Biochemist: The target is a type II toxin-antitoxin system RelE/ParE family toxin from Roseateles.

Target sequence: MRFALSTQAFHDLAAILDRIRAENPLAAERYGRLFRRTFGTLAAMPGIGTRADGAGTLEFTFQRNYRIVYRPAGSTIWITRVVHVARMRSHALGSG

Starting nanobody, numbered sequentially: QVQLQESGGGLVQAGGSLRLSCAASGTISSLWLMGWYRQAPGKERELVAGITDDGIPVYADSVKSRFTISRDNAKNTVYLQMNSLKPEDTAVYYCAAFGESGSSLLYWGQGTQVTVSS

Modelled complex:
């Protein structure tokens, strides 16, 4: 299979990489490369994700902090979102 | 290092057409995803169109059927053909590109002004 990005996923990825680059340029390089490789892996093995809401929608957690939402359609997987998951580890002072 | 240079902007009457180009130069790895953003005064920057190196395009709903994105992988160049232009298409248009390796994997052009008069 091949992969493609929806308009929202394109924007999600650009915003994520810009933000990481502003904080740590070397991290942005690593994450950009890993995102591209991960999209290729999902295209080769779409079933490694878990089912999400909606028919045919899957998700895959990348680097603990990012969720890739995708759906297979014909010979292409469509990356529909790339989102930063909320940190599960909040500050020790909170109720979270 | 990759630099993106947009061209083809300008002033055009409503209903007219423009063709934008964005050429990548420098030490280039694979540019696996390229696209066009725009930002109008007082508005947030929005994605207009994107295209993979396999040539799979995507479009914002506001420009579907009027705009066509294409790319020439041999020249590392992406194009935006803009037809049936409306005053609401007035914006600075920015090229964006994603590389696969190197010191930076997300590159931005400096922008080109498109002005559509009514």
């Amino acid at each position: 299979m091949r992969f493609a990005l929806s308009t929202q996923a394109f924007h999600d990825l650009a915003a994520i990489l810009d933000r990481i680059r502003a904080e740590n340029p070397l991290a942005a390089e690593r994450y950009g490369r890993l995102f591209r490789r991960t999209f290729g892996t999902l295209a080769a093995m779409p079933g490694i994700g878990t089912r999400a809401d909606g028919a045919g929608t899957l998700e895959f957690t990348f680097q603990r902090n990012y969720r890739i939402v995708y759906r297979p359609a014909g010979s292409t997987i469509w990356i529909t979102r790339v989102v930063h998951v909320a940190r599960m580890r909040s500050h020790a002072l909170g109720s979270g | 290092q990759v630099q993106l240079q947009e061209s083809g902007g300008g002033l055009v009457q409503a209903g007219g057409s423009l063709r934008l180009s964005c050429a990548a130069s420098g030490t280039i790895s694979s540019l696996w995803l390229m696209g066009w953003y725009r930002q109008a005064p007082g508005k947030e920057r929005e994605l207009v169109a994107g295209i993979t190196d396999d040539g799979i395009p995507v479009y914002a709903d506001s420009v579907k059927s009027r705009f066509t994105i294409s790319r020439d992988n041999a020249k590392n160049t992406v194009y935006l053909q803009m037809n049936s232009l409306k005053p609401e298409d007035t914006a600075v248009y920015y090229c964006a590109a994603f590389g696969e390796s190197g010191s930076s994997l997300l590159y931005w052009g400096q922008g080109t002004q498109v002005t559509v008069s009514s």

Structural biologist: Nothing here is measured; all structures and effects on binding are computed predictions.

Biochemist: Does F98M, in CDR3, improve binding over the starting design?

Structural biologist: No, predicted binding declines sharply. The binder's Phe98 lies against Phe10, Leu13, Ala14 and Leu17 on a target helix. With methionine, no reliable complex emerges, suggesting that a flexible chain cannot stand in for the broad ring.

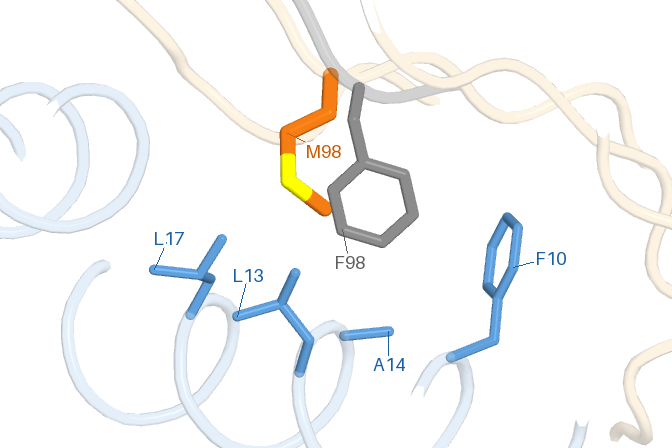
F98M beside target Phe10, Leu13, Ala14 and Leu17, with the old side chain gray, the new one orange and target residues blue. The close-ups each come from a single predicted structure, whose polar contacts are dashed; the text counts only contacts that most of the models share.

Biochemist: Should F98L bind worse than the working design, our best so far?

Structural biologist: Yes, it should bind far worse. Leucine also leaves the binding arrangement uncertain. Both replacements are hydrophobic, so this patch probably needs phenylalanine's size and flat shape too.

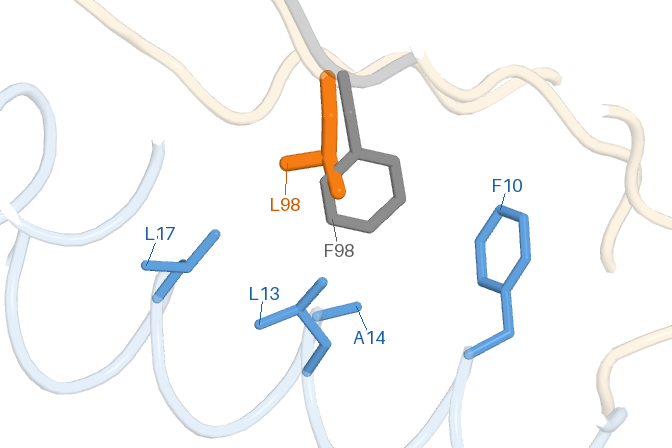
F98L with target Phe10, Leu13, Ala14 and Leu17.

Biochemist: Is L33P, in CDR1, better, worse or equivalent?

Structural biologist: Much worse, by prediction. The binder's Leu33 touches target Leu5 and Phe10, while the proline variant has no dependable placement. Proline may both shorten that hydrophobic reach and distort the loop.

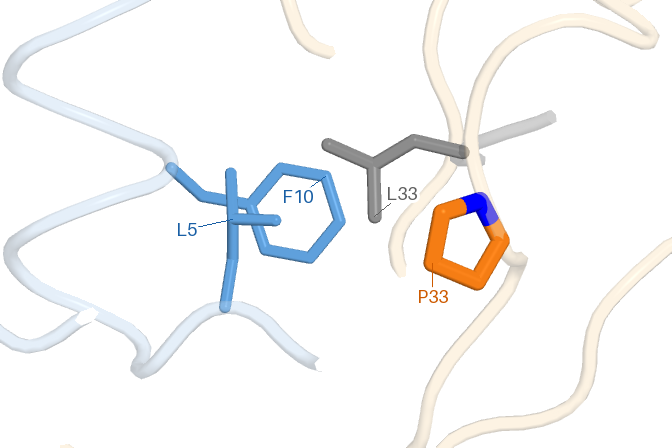
L33P with target Leu5 and Phe10.

Biochemist: How does G35Q, also in CDR1, alter recognition?

Structural biologist: Modelled recognition worsens greatly. The binder's Gly35 only grazes target Phe10, and glutamine yields no convincing complex. Glycine may be leaving room that the target's ring needs.

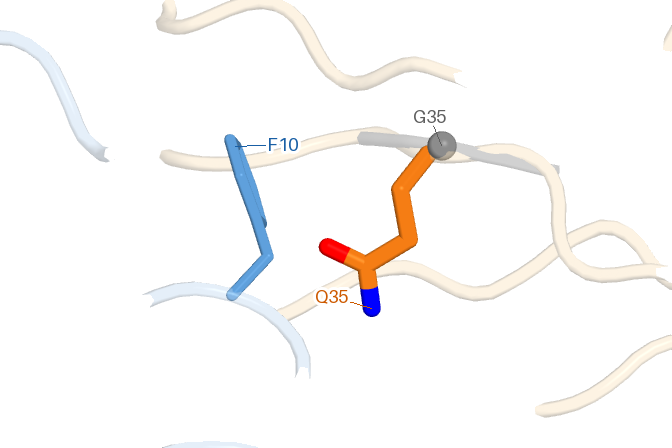
G35Q near target Phe10.

Biochemist: Is W32L a gain-of-affinity replacement?

Structural biologist: No, predicted affinity drops steeply. Trp32 in CDR1 spans the target's strand residue Phe3 and helical Leu13, Arg36 and Phe39. Leucine gives no trustworthy fit, perhaps because it covers too little of that surface.

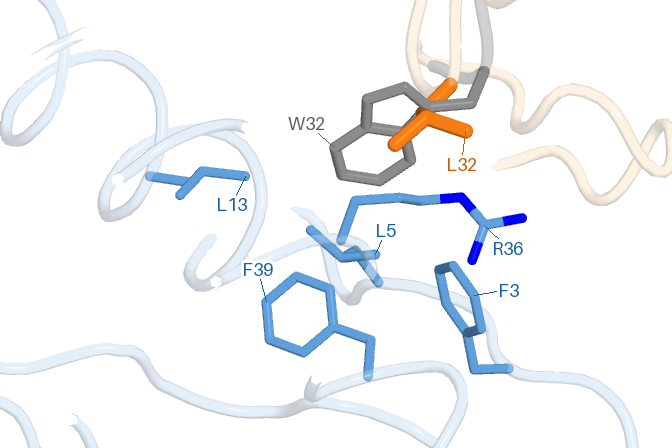
W32L laid onto the earlier design's pose, with target Phe3, Leu5, Leu13, Arg36 and Phe39.

Biochemist: Does L106I, in CDR3, improve on the working design?

Structural biologist: No, predicted binding declines. The binder's Leu106 rests on target Ala14 and Leu17. Isoleucine keeps Ala14 and adds a backbone hydrogen bond to target Arg21, but loses Leu17, while binder Leu33 loses target Leu5. Branching nearer the backbone may suit this helix less well.

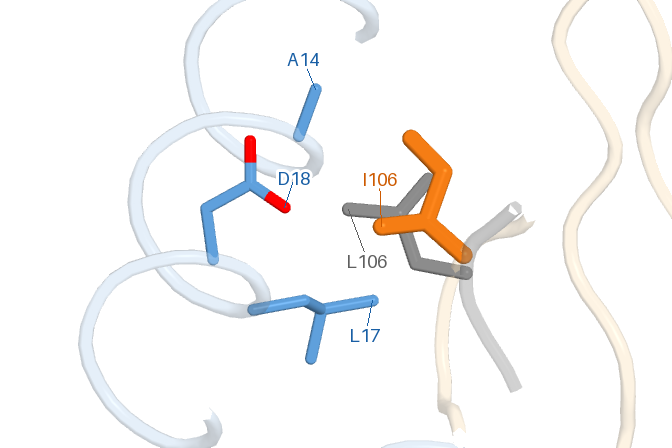
L106I with target Ala14, Leu17 and Asp18.

Biochemist: Should W32H bind worse than the working design?

Structural biologist: Yes, it is expected to be far worse. Tryptophan's contacts with target Phe3, Leu13, Arg36 and Phe39 give way to an unresolved complex. Histidine is aromatic but smaller and more polar, so together with leucine it suggests a need for a large, mostly nonpolar ring system.

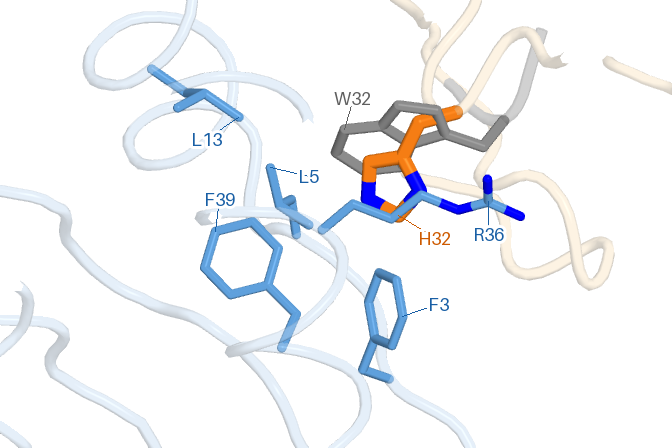
W32H with target Phe3, Leu5, Leu13, Arg36 and Phe39.

Biochemist: How would you rate G102R, in CDR3?

Structural biologist: Equivalent in the predictions, so glycine stays. The binder's Gly102 brushes target Glu29. Arginine lies against that glutamate and forms a backbone hydrogen bond with it, but no salt bridge appears. Binder Leu33 also loses target Leu5, which may offset any gain.

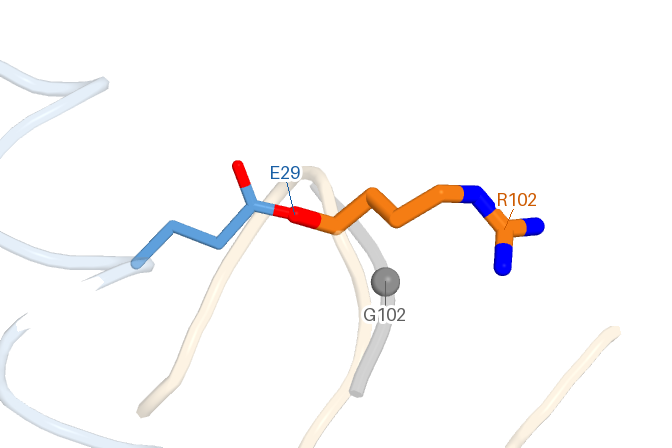
G102R beside target Glu29.

Biochemist: What does G35Y do to recognition?

Structural biologist: Predicted recognition deteriorates severely. Where glycine just reaches target Phe10, tyrosine could in principle stack with it, but no credible complex forms. As with glutamine, crowding is a likely cause.

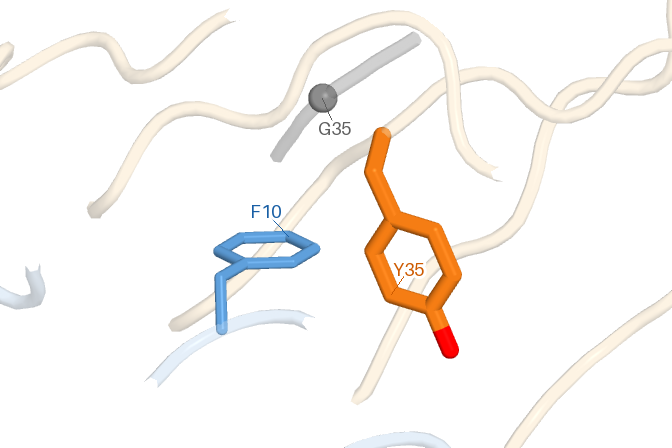
G35Y near target Phe10.

Biochemist: Does L105A, in CDR3, raise affinity?

Structural biologist: Yes, predicted affinity improves, and this becomes the working design. The binder's Leu105 lies on Glu29, Gly32 and Arg33 of a target helix. Alanine keeps only Glu29, and binder Ser104 loses its hydrogen bond to target Arg21. These losses do not explain the gain, though a bulky hydrophobic group may suit that charged surface poorly.

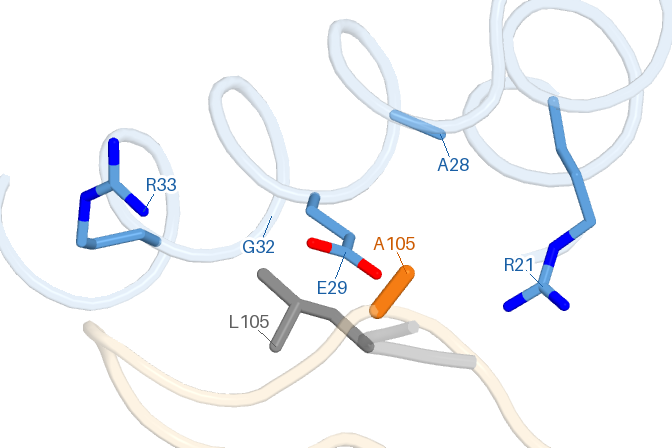
L105A with target Arg21, Ala28, Glu29, Gly32 and Arg33.

Biochemist: Against this new working design, does G35L improve binding?

Structural biologist: No, computed binding falls heavily. Glycine's light touch on target Phe10 is again replaced by an uncertain fit. Polar, aromatic and aliphatic side chains all fare badly here, which points to lack of space.

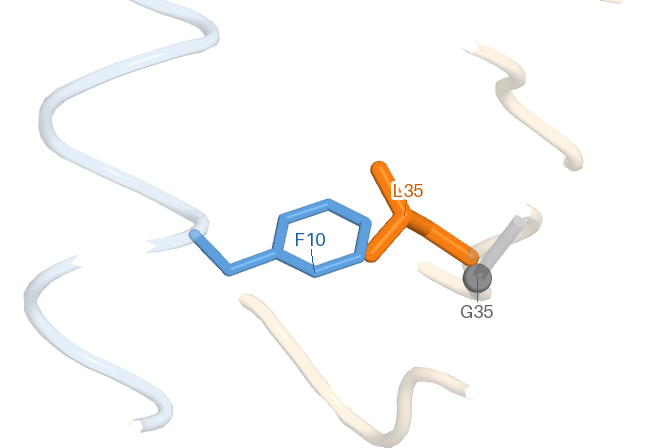
G35L laid onto the earlier design's pose, near target Phe10.

Biochemist: Should S29V, in CDR1, bind worse than the working design?

Structural biologist: No, it should bind better, and it is carried forward alongside L105A. Neither serine nor valine makes a lasting contact with the target, so contacts offer no explanation. An effect on the loop's shape is possible but unproven.

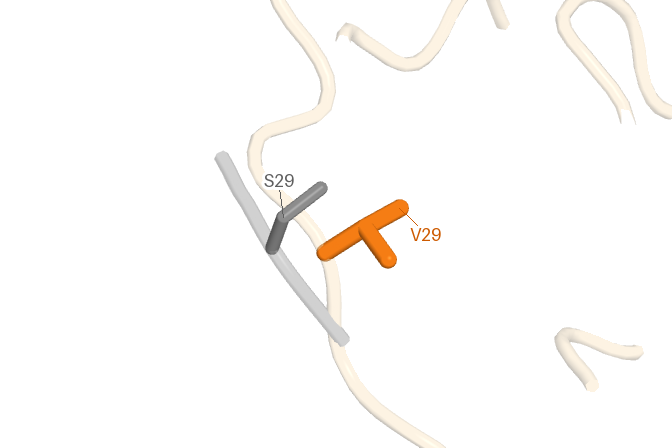
S29V, with no target residue close enough to be drawn.

Biochemist: Is V58D, in CDR2, better, worse or equivalent?

Structural biologist: A better binder by prediction, so it joins the working design. The binder's Val58 now touches target Ser6, Thr7 and Trp78. Aspartate keeps all three and adds a hydrogen bond to the backbone of Thr7. That residue begins a helix, where free backbone NH groups welcome a carboxylate, plausibly accounting for the gain.

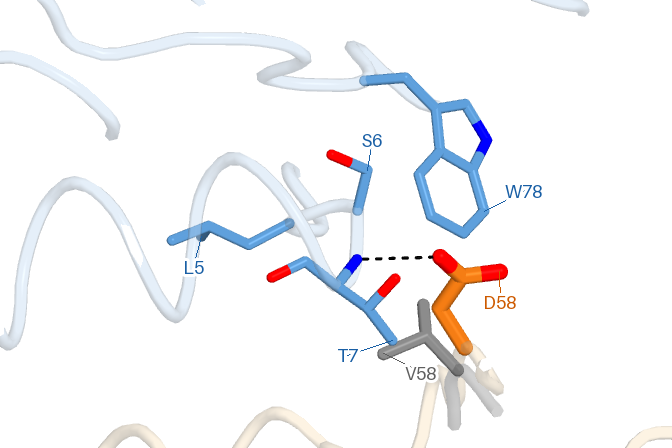
V58D with target Leu5, Ser6, Thr7 and Trp78.

Biochemist: How does S103H, in CDR3, change recognition?

Structural biologist: Modelled recognition is essentially unchanged, and serine stays. The binder's Ser103 skims target Pro25 and Glu29, and histidine skims only Glu29. A salt bridge that the working design has between binder Glu100 and target Arg36 also disappears, at little apparent cost.

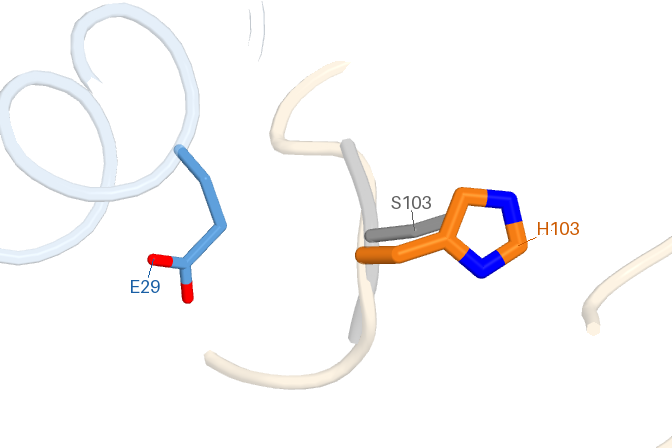
S103H near target Glu29.

Biochemist: Is E100K, in CDR3, a gain-of-affinity replacement?

Structural biologist: No, predicted affinity is about the same, so it is not kept. Lysine still lies against target Arg36, but trades glutamate's salt bridge for two positive charges close together. Binder Trp32 gains contact with target Leu5, which might compensate, or the charge pairing may simply matter little.

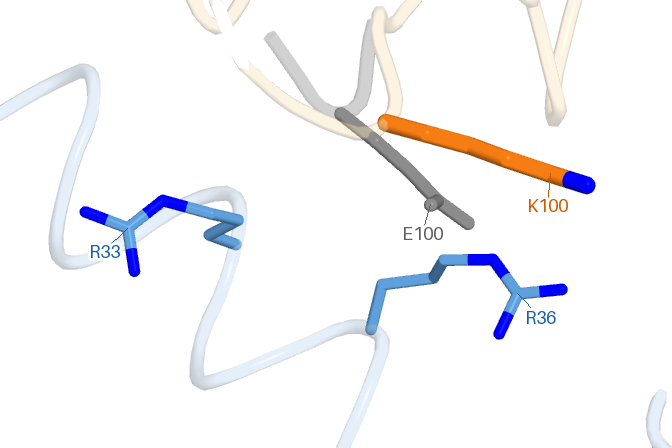
E100K with target Arg33 and Arg36.

Biochemist: Does E100Y improve binding over the working design?

Structural biologist: No, predicted binding is on a par, and glutamate stays. Tyrosine keeps the contact with target Arg36, with a hydrogen bond in place of the salt bridge, while binder Ser104 gains packing against target Arg21. Negative, positive and neutral side chains perform alike, suggesting that charge is not decisive here.

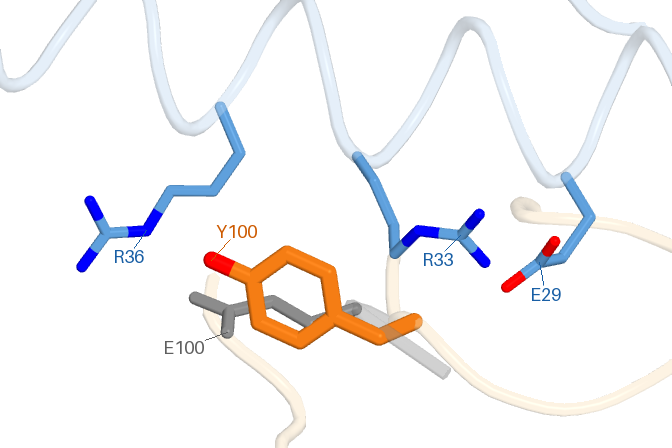
E100Y with target Glu29, Arg33 and Arg36.

Biochemist: Which design is best overall?

Structural biologist: The one combining L105A, S29V and V58D. It is predicted to bind far better than the start, with a confidently modelled interface.

Final sequence: QVQLQESGGGLVQAGGSLRLSCAASGTIVSLWLMGWYRQAPGKERELVAGITDDGIPDYADSVKSRFTISRDNAKNTVYLQMNSLKPEDTAVYYCAAFGESGSSALYWGQGTQVTVSS

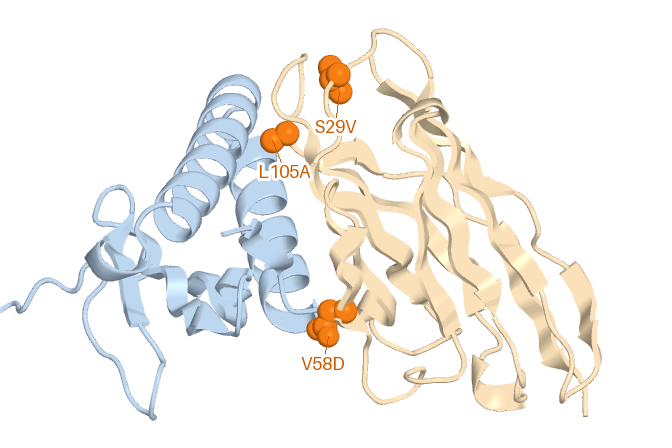
The whole final complex, with the target pale blue, the binder pale orange and side chains that differ from the start as orange spheres.

Biochemist: What does this target want from a binder?

Structural biologist: The predictions favor large aromatics on its hydrophobic face: binder Phe98 against target Phe10, Leu13, Ala14 and Leu17, and Trp32 against target Phe3, Leu13, Arg36 and Phe39. They also favor the binder's leucines at 33 and 106, and glycine at 35, apparently to leave room for target Phe10. Binder Tyr37 and Leu47 touch that ring too, and Ile56 meets the target's strands, though no step tests them.

Around this core, the preferred binder residues are aspartate at 58 to hydrogen-bond with the target's Thr7 backbone, a small alanine at 105 and, for unclear reasons, valine at 29. Positions 100, 102 and 103 tolerate the replacements tried without benefiting. The predictions argue against shrinking the two key aromatics, adding bulk at 35, or placing proline at 33 or isoleucine at 106.